Q: A tryptophan sits in a helix of the target, an AlpA family transcriptional regulator from Oxalobacteraceae, at the site a nanobody is designed to cover. Here are the two chains.

Target: MNQPKKFLRLPAVIDIVGIQRTAIYERIKAGNFPKPISLGPRAVVWDSTEIASWQEDCIASARSPTPT

Starting nanobody: DVQLVESGGGLVNPGGSLRLSCAASGRTGVFNAMGWFRQAPGKEREFVVAIRISGRTKDAVSLEGRFTISRDNAKNTVYLQINSLRPEDTAVYYCASVENNRYIINYLESDFDYWGQGTLVTVSS

The predicted pose of the binder on its target:
């Protein structure tokens, strides 16, 4: 099944995930957040399905039994 | 340290089914993802299927849905159900996992942090 993806610019990503620019880029550097997609010079976006998948992982991790 | 141990490999007839297991030890939490790769003789290791901490799964399209992953959190174990086995499915099957602080999207071999030693599946021809 082929559904169109929604490209999100950084302000929309911030609004959806609830963390700010600096925290997003720190997580990207650490490999803990979806990497942006370059559409050209100075045009970076995020795939909305990847953002949703990241959110699902975060929720599952937070609700996992006893972290140590 | 983290150890992944596969089991359940063996010789099967074409059209048959097999269930592989991968038990993880040396860790007190869950992995962000666990999955299966395979390497046929003379070929590169290829992605088969994975399950994320969310429960969402992804399988290689070329395998036509014949490979199903499931997870038993109580035993820290994942299973690979292989149906409608074909001679081309003959390979060493590897379990692999992703550290809990990493997000992956493409299931590349280099994205997986821990690997088992593999279990051989042979489909007679």

How do they meet?

A: All structures and binding outcomes here are computed, not measured. Numbering is sequential along each chain, not an antibody scheme. The nanobody's Tyr103, in CDR3, lies against the target's Trp54 and a neighbouring loop. From CDR2, Arg52 and Arg56 form salt bridges with the target's helical Asp57 and Glu56, respectively.

Q: Every substitution is in the nanobody. What about glycine 29 to phenylalanine, at a CDR1 position with no lasting target contact?

A: It is predicted to bind better and becomes the working design. Phe29 makes no lasting contact either, so the contacts leave the gain unexplained.

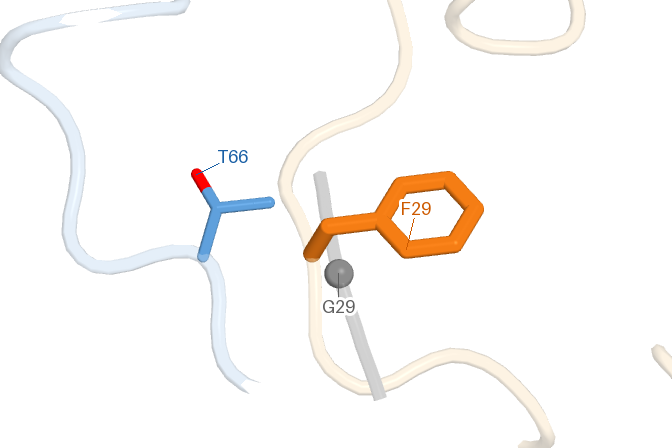
Glycine 29 to phenylalanine near the target's Thr66, with the old side chain gray, the new one orange and target residues blue. Here and below, any dashes link polar atoms that lie close in one sampled model; the description keeps to bonds found in a majority of the models.

Q: Take arginine 52 to methionine, isoleucine 53 to valine and tyrosine 103 to glutamate. Arg52 bonds with the target's Ser53 and Asp57, Ile53 rests on its Asp57, Ala60 and Ser61, and Tyr103 covers its Phe33, Pro34 and Trp54.

A: This is expected to be a far weaker binder, and no reliable binding arrangement emerges. Losing a salt bridge and an aromatic ring could each matter, but the effects cannot be separated.

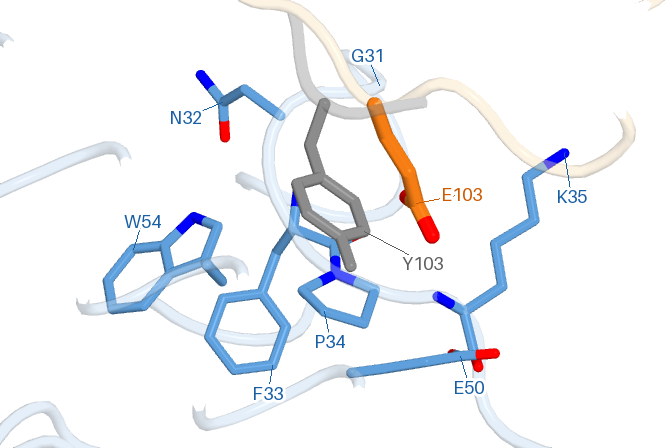
Tyrosine 103 to glutamate, overlaid on the earlier pose, with the target's Phe33, Pro34, Glu50 and Trp54.

Q: And arginine 52 to histidine, asparagine 101 to isoleucine and tyrosine 103 to leucine? Besides those Arg52 and Tyr103 contacts, this involves CDR3's Asn101, which grazes the target's Gly31 and Asn32.

A: The design comes out far behind in the prediction, its placement uncertain. Histidine is shorter than arginine and mostly neutral, and leucine lacks tyrosine's flat ring and hydroxyl; either may contribute.

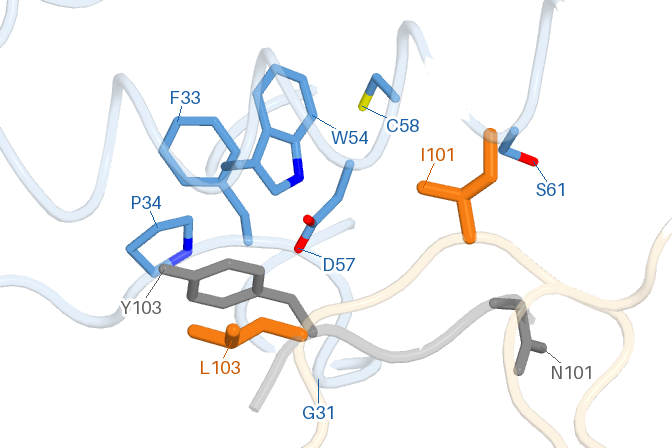
Tyrosine 103 to leucine and asparagine 101 to isoleucine, with the target's Gly31, Phe33, Pro34 and Trp54.

Q: Arg27 in CDR1 has no regular partner on the target. What does arginine 27 to glycine do?

A: It is predicted to be tolerated, with essentially no change, and is not carried forward. Glycine has no partner either, so this side chain seems dispensable.

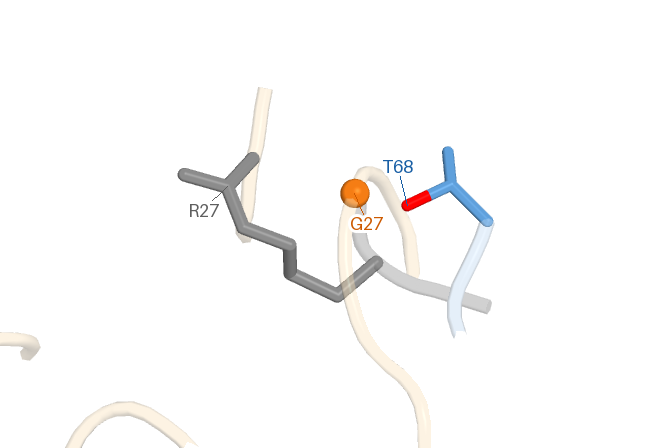
Arginine 27 to glycine, with the target's Thr68.

Q: Consider isoleucine 53 to leucine, asparagine 101 to aspartate and isoleucine 105 to threonine. Ile53 lies on the target's helix, Asn101 brushes its loop, and CDR3's Ile105 meets its Glu50.

A: Together they are predicted to be very damaging, leaving no dependable model of the complex. They reshape two hydrophobic contacts and add negative charge near an acidic site, so no single cause stands out.

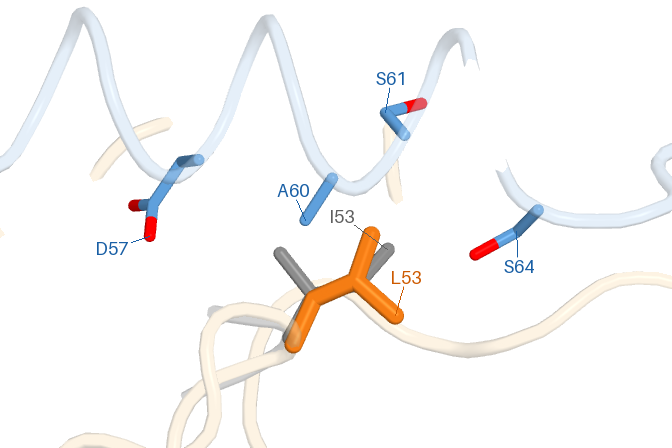
Isoleucine 53 to leucine, overlaid on the earlier pose, with the target's Asp57, Ala60, Ser61 and Ser64.

Q: Ser54 in CDR2 sits against the target's Glu56. How does serine 54 to threonine fare?

A: It is predicted to bind worse. Thr54 touches both Glu56 and Asp57, and the nanobody's Val30 reaches the target's Pro67, but Arg52 loses its hydrogen bond to the target's Ser53. The extra methyl may nudge CDR2 out of position.

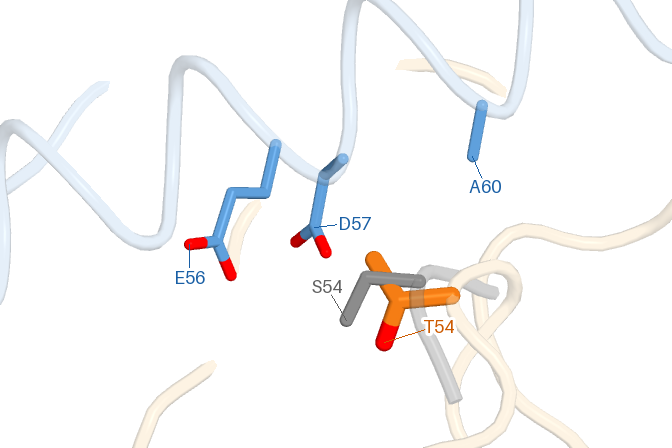
Serine 54 to threonine, with the target's Glu56, Asp57 and Ala60.

Q: What of phenylalanine 29 to asparagine, isoleucine 53 to leucine and arginine 56 to tyrosine? Phe29 has no stable contact, Ile53 lies on the target's helix, and Arg56 pairs with its Glu56.

A: A much weaker binder is expected, with no convincing pose. Tyrosine cannot form that salt bridge, though undoing the earlier Phe29 gain or reshaping position 53 could also be responsible.

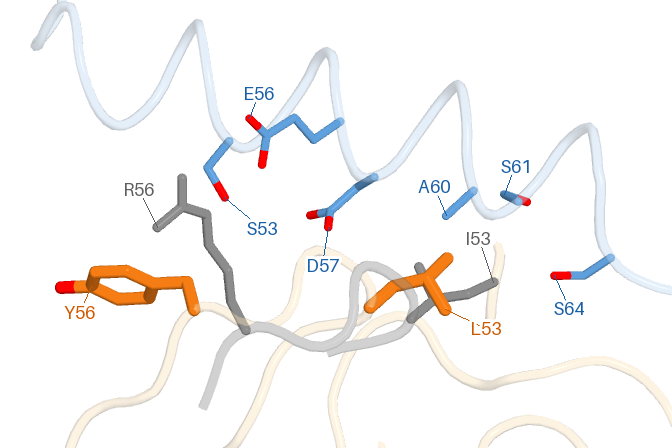
Isoleucine 53 to leucine and arginine 56 to tyrosine, with the target's Glu56, Asp57, Ala60 and Ser61.

Q: Suppose arginine 27 to glycine comes with phenylalanine 31 to isoleucine. Neither CDR1 residue consistently touches the target.

A: The pair comes out behind in the prediction. The new residues make no firm contact, and Arg52 loses its bond to the target's Ser53. Gly27 alone was neutral, which points to Ile31 or the combination, for reasons the contacts leave unclear.

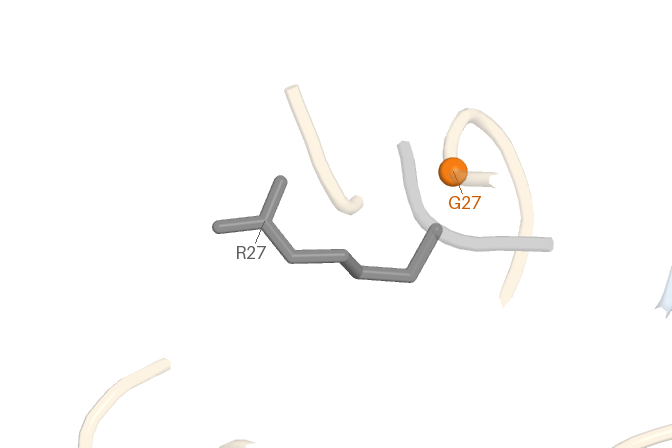
Arginine 27 to glycine, with no target residue close enough to draw.

Q: And arginine 27 to glycine with isoleucine 104 to glutamate? Like Arg27, CDR3's Ile104 has no persistent contact.

A: This is expected to be a stronger binder, and both substitutions enter the working design. Glu104 makes a backbone-to-backbone hydrogen bond with the target's Gly31 and lies against its Gly31 and Lys35, while Gly27 skims its Thr66 and Pro67. Ser54 gains a hydrogen bond to the target's Asp57, and Tyr103 one to its Glu50, although the Ile105 contact and Arg52's bond to Ser53 go. Since Gly27 alone changed little, glutamate is the likelier cause, perhaps suiting the positive Lys35, though no salt bridge appears.

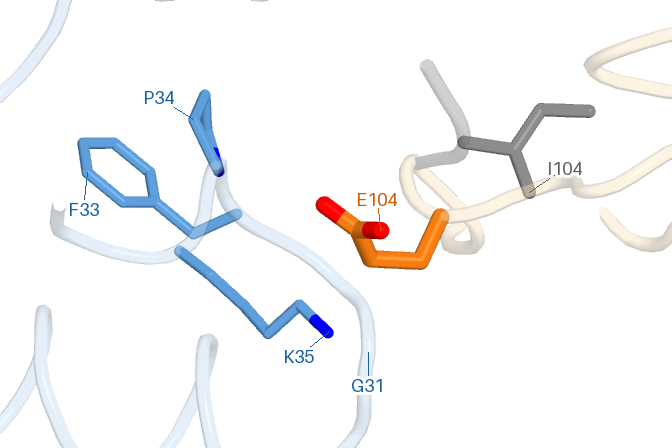
Isoleucine 104 to glutamate, with the target's Gly31, Phe33, Pro34 and Lys35.

Q: Does aspartate 113 to alanine matter? That CDR3 residue does not engage the target.

A: It comes out level in the prediction and is not kept. Ala113 stays clear too. The nanobody's Arg102 picks up the target's Ala30 backbone and Gly31, while Tyr103 stops packing against Glu50, shifts that may cancel.

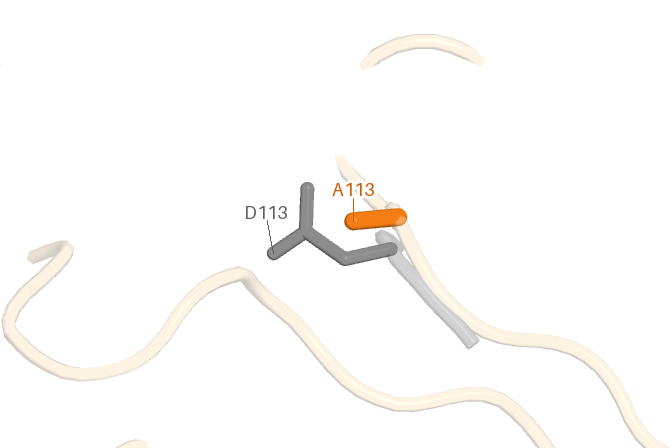
Aspartate 113 to alanine, with no target residue near enough to show.

Q: What about isoleucine 53 to tyrosine alone, where Ile53 rests on the target's Asp57, Ala60 and Ser61?

A: It is predicted to bind far worse, with no trustworthy placement. Here the substitution is isolated: a long aromatic side chain probably cannot fit where compact isoleucine lies close against the helix.

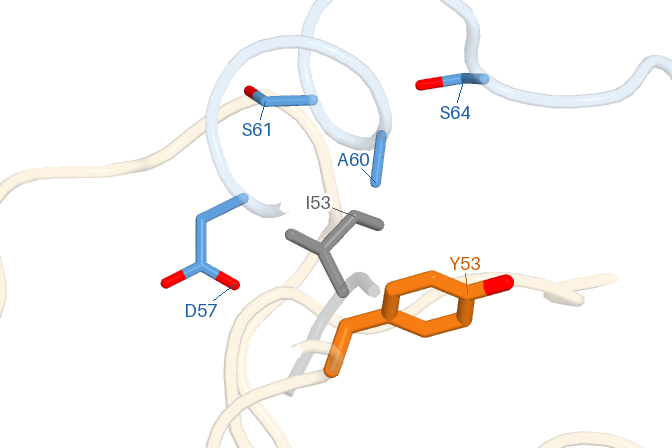
Isoleucine 53 to tyrosine, with the target's Asp57, Ala60, Ser61 and Ser64.

Q: Take asparagine 32 to arginine and asparagine 100 to aspartate. The nanobody's Asn32, in CDR1, just reaches the target's Asp57; Asn100, in CDR3, has no regular contact.

A: The prediction puts this far behind, and the pose is unresolved. Two new charges arrive together, and the old contacts are too sparse to explain the loss or assign it to either.

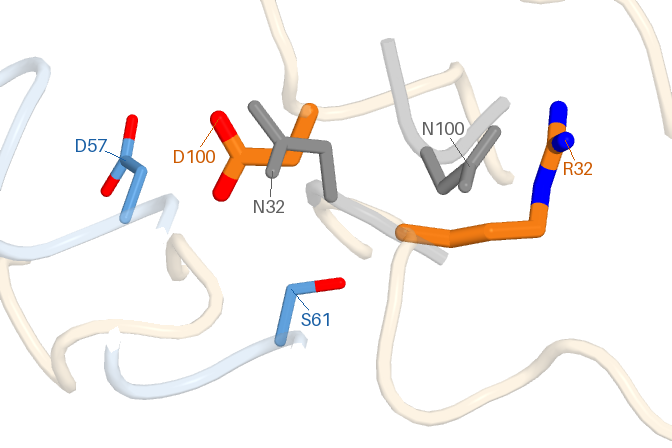
Asparagine 100 to aspartate and asparagine 32 to arginine, overlaid on the earlier pose, with the target's Asp57 and Ser61.

Q: How about glycine 27 to arginine with asparagine 32 to leucine? Gly27 lightly touches the target's Thr66 and Pro67, and the nanobody's Asn32 its Asp57.

A: These are predicted to be strongly damaging. Arg27 grazes Pro67 and Leu32 presses on Asp57, while Arg56 loses its salt bridge and Tyr103 its packing against Glu50. A greasy side chain beside a carboxylate is a plausible cost, though the leucine is not isolated.

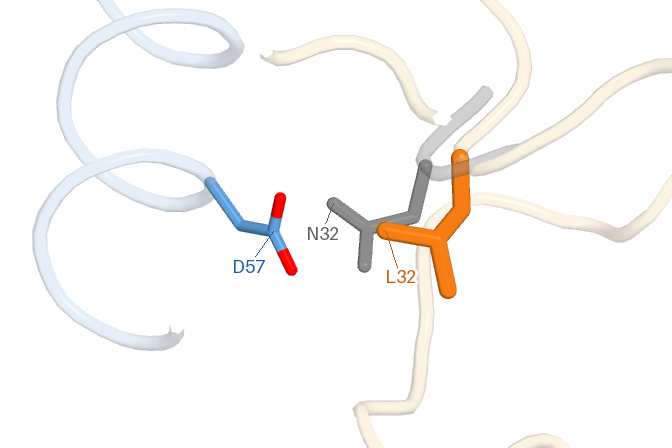
Asparagine 32 to leucine, with the target's Asp57.

Q: Consider phenylalanine 29 to serine, isoleucine 53 to serine and serine 54 to lysine. Phe29 now skims the target's Thr66 and Pro67, Ile53 lies on its helix, and Ser54 hydrogen-bonds to its Asp57.

A: Binding is predicted to be much worse, and no credible arrangement is found. The serines remove hydrophobic surface, and lysine, despite a suitable charge, may be too large. Any of them could contribute.

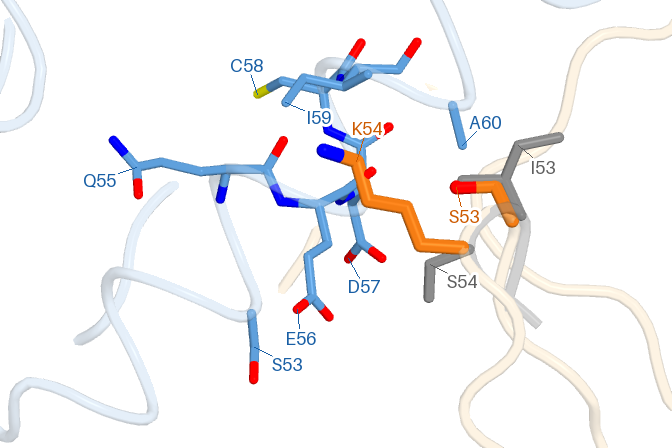
Serine 54 to lysine and isoleucine 53 to serine, overlaid on the earlier pose, with the target's Glu56, Asp57 and Ala60.

Q: And tyrosine 103 to serine with glutamate 104 to asparagine? Both bond to the backbone of the target's Gly31; Tyr103 also covers its Phe33, Pro34 and Trp54, and Glu104 meets its Lys35.

A: This is expected to be a far weaker binder, without a settled pose. Backbone bonds remain possible in principle, so the lost ring, the lost charge or both are the likely cause.

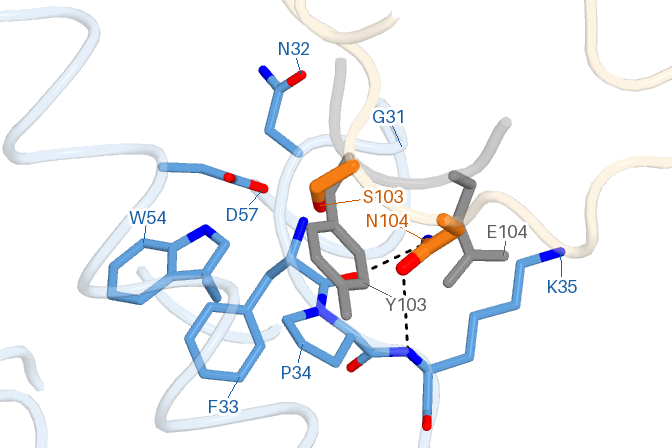
Tyrosine 103 to serine and glutamate 104 to asparagine, with the target's Gly31, Pro34, Lys35 and Trp54.

Q: Arg52 forms a salt bridge with the target's Asp57. What happens with arginine 52 to lysine?

A: It comes out behind in the prediction. Lys52 keeps the bridge and Val30 gains the target's Thr66, but Tyr103 loses its packing and a hydrogen bond at Glu50. Charge alone seems insufficient; arginine's broad, flat tip may help position the nanobody.

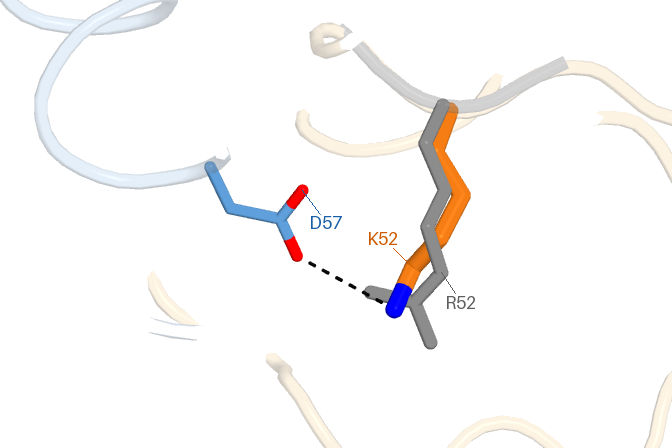
Arginine 52 to lysine, with the target's Asp57.

Q: What about phenylalanine 31 to isoleucine, asparagine 32 to arginine and glutamate 109 to proline? Phe31 now rests on the target's Pro67, the nanobody's Asn32 grazes Asp57, and CDR3's Glu109 has no lasting contact.

A: The design is predicted to bind far better and becomes the working design. Ile31 keeps the Pro67 contact, Arg32 lies against the target's Ser61 and hydrogen-bonds to it, and Pro109 stays clear. Val30 gains the target's Thr66, Arg52 packs against its Asp57, and Arg102 makes a backbone hydrogen bond to its Asn32, while Arg56 stops packing on its Ser53. Arginine's reach may help, and proline may stiffen CDR3. Yet Ile31 and Arg32 each appeared in losing designs, so the credit belongs to the combination.

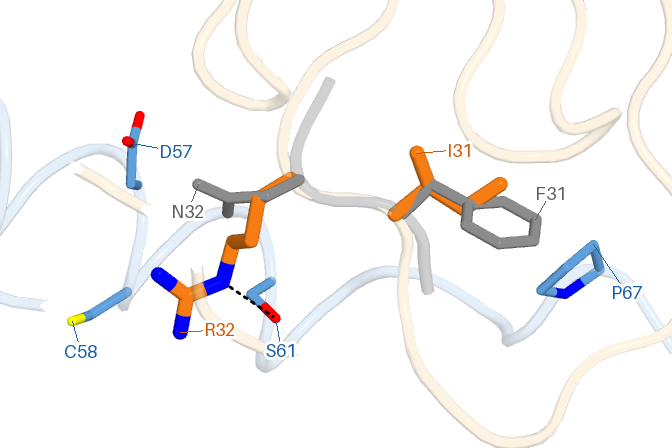
Asparagine 32 to arginine and phenylalanine 31 to isoleucine, with the target's Asp57, Cys58, Ser61 and Pro67.

Q: Which design is best overall?

A: That one, far ahead of the start in the prediction and with a confidently modelled interface. It carries Gly27, Phe29, Ile31, Arg32, Glu104 and Pro109.

Final nanobody: DVQLVESGGGLVNPGGSLRLSCAASGGTFVIRAMGWFRQAPGKEREFVVAIRISGRTKDAVSLEGRFTISRDNAKNTVYLQINSLRPEDTAVYYCASVENNRYEINYLPSDFDYWGQGTLVTVSS

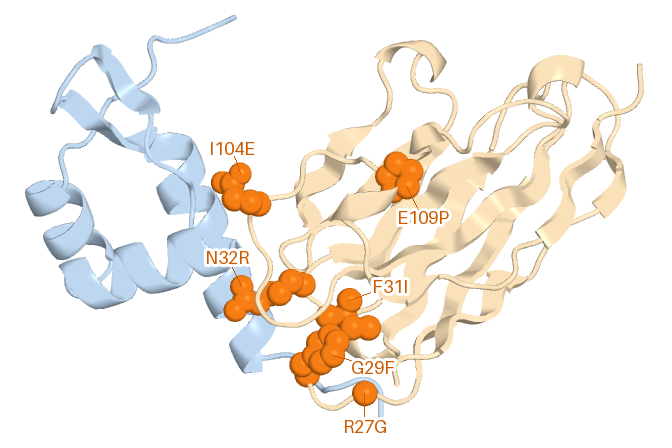
The whole final complex, target pale blue and nanobody pale orange, with side chains that differ from the start as orange spheres.

Q: So what does this target want from a binder?

A: The predictions favor tyrosine at nanobody position 103, covering the target's Phe33, Pro34 and Trp54 and hydrogen-bonding to its Glu50 and Ser53. Beside it they favor Glu104 against the target's Lys35, with both residues bonding to its Gly31 backbone.

Along the acidic helix, they favor Arg52 paired with the target's Asp57, compact hydrophobic Ile53 on its Ala60 and Ser61, small polar Ser54, and Arg56, which ends up bonded to its Ser53. Toward the target's tail, the nanobody's Arg32 holds Ser61, while Val30, Ile31 and framework Asn76 meet the stretch from Ser64 to Pro67. Ile31 and Arg32 are supported only together with Pro109.

The predictions argue against tyrosine at 53, and against even conservative swaps to lysine at 52 or threonine at 54. Every design replacing Tyr103 also falls far behind, though always alongside other substitutions.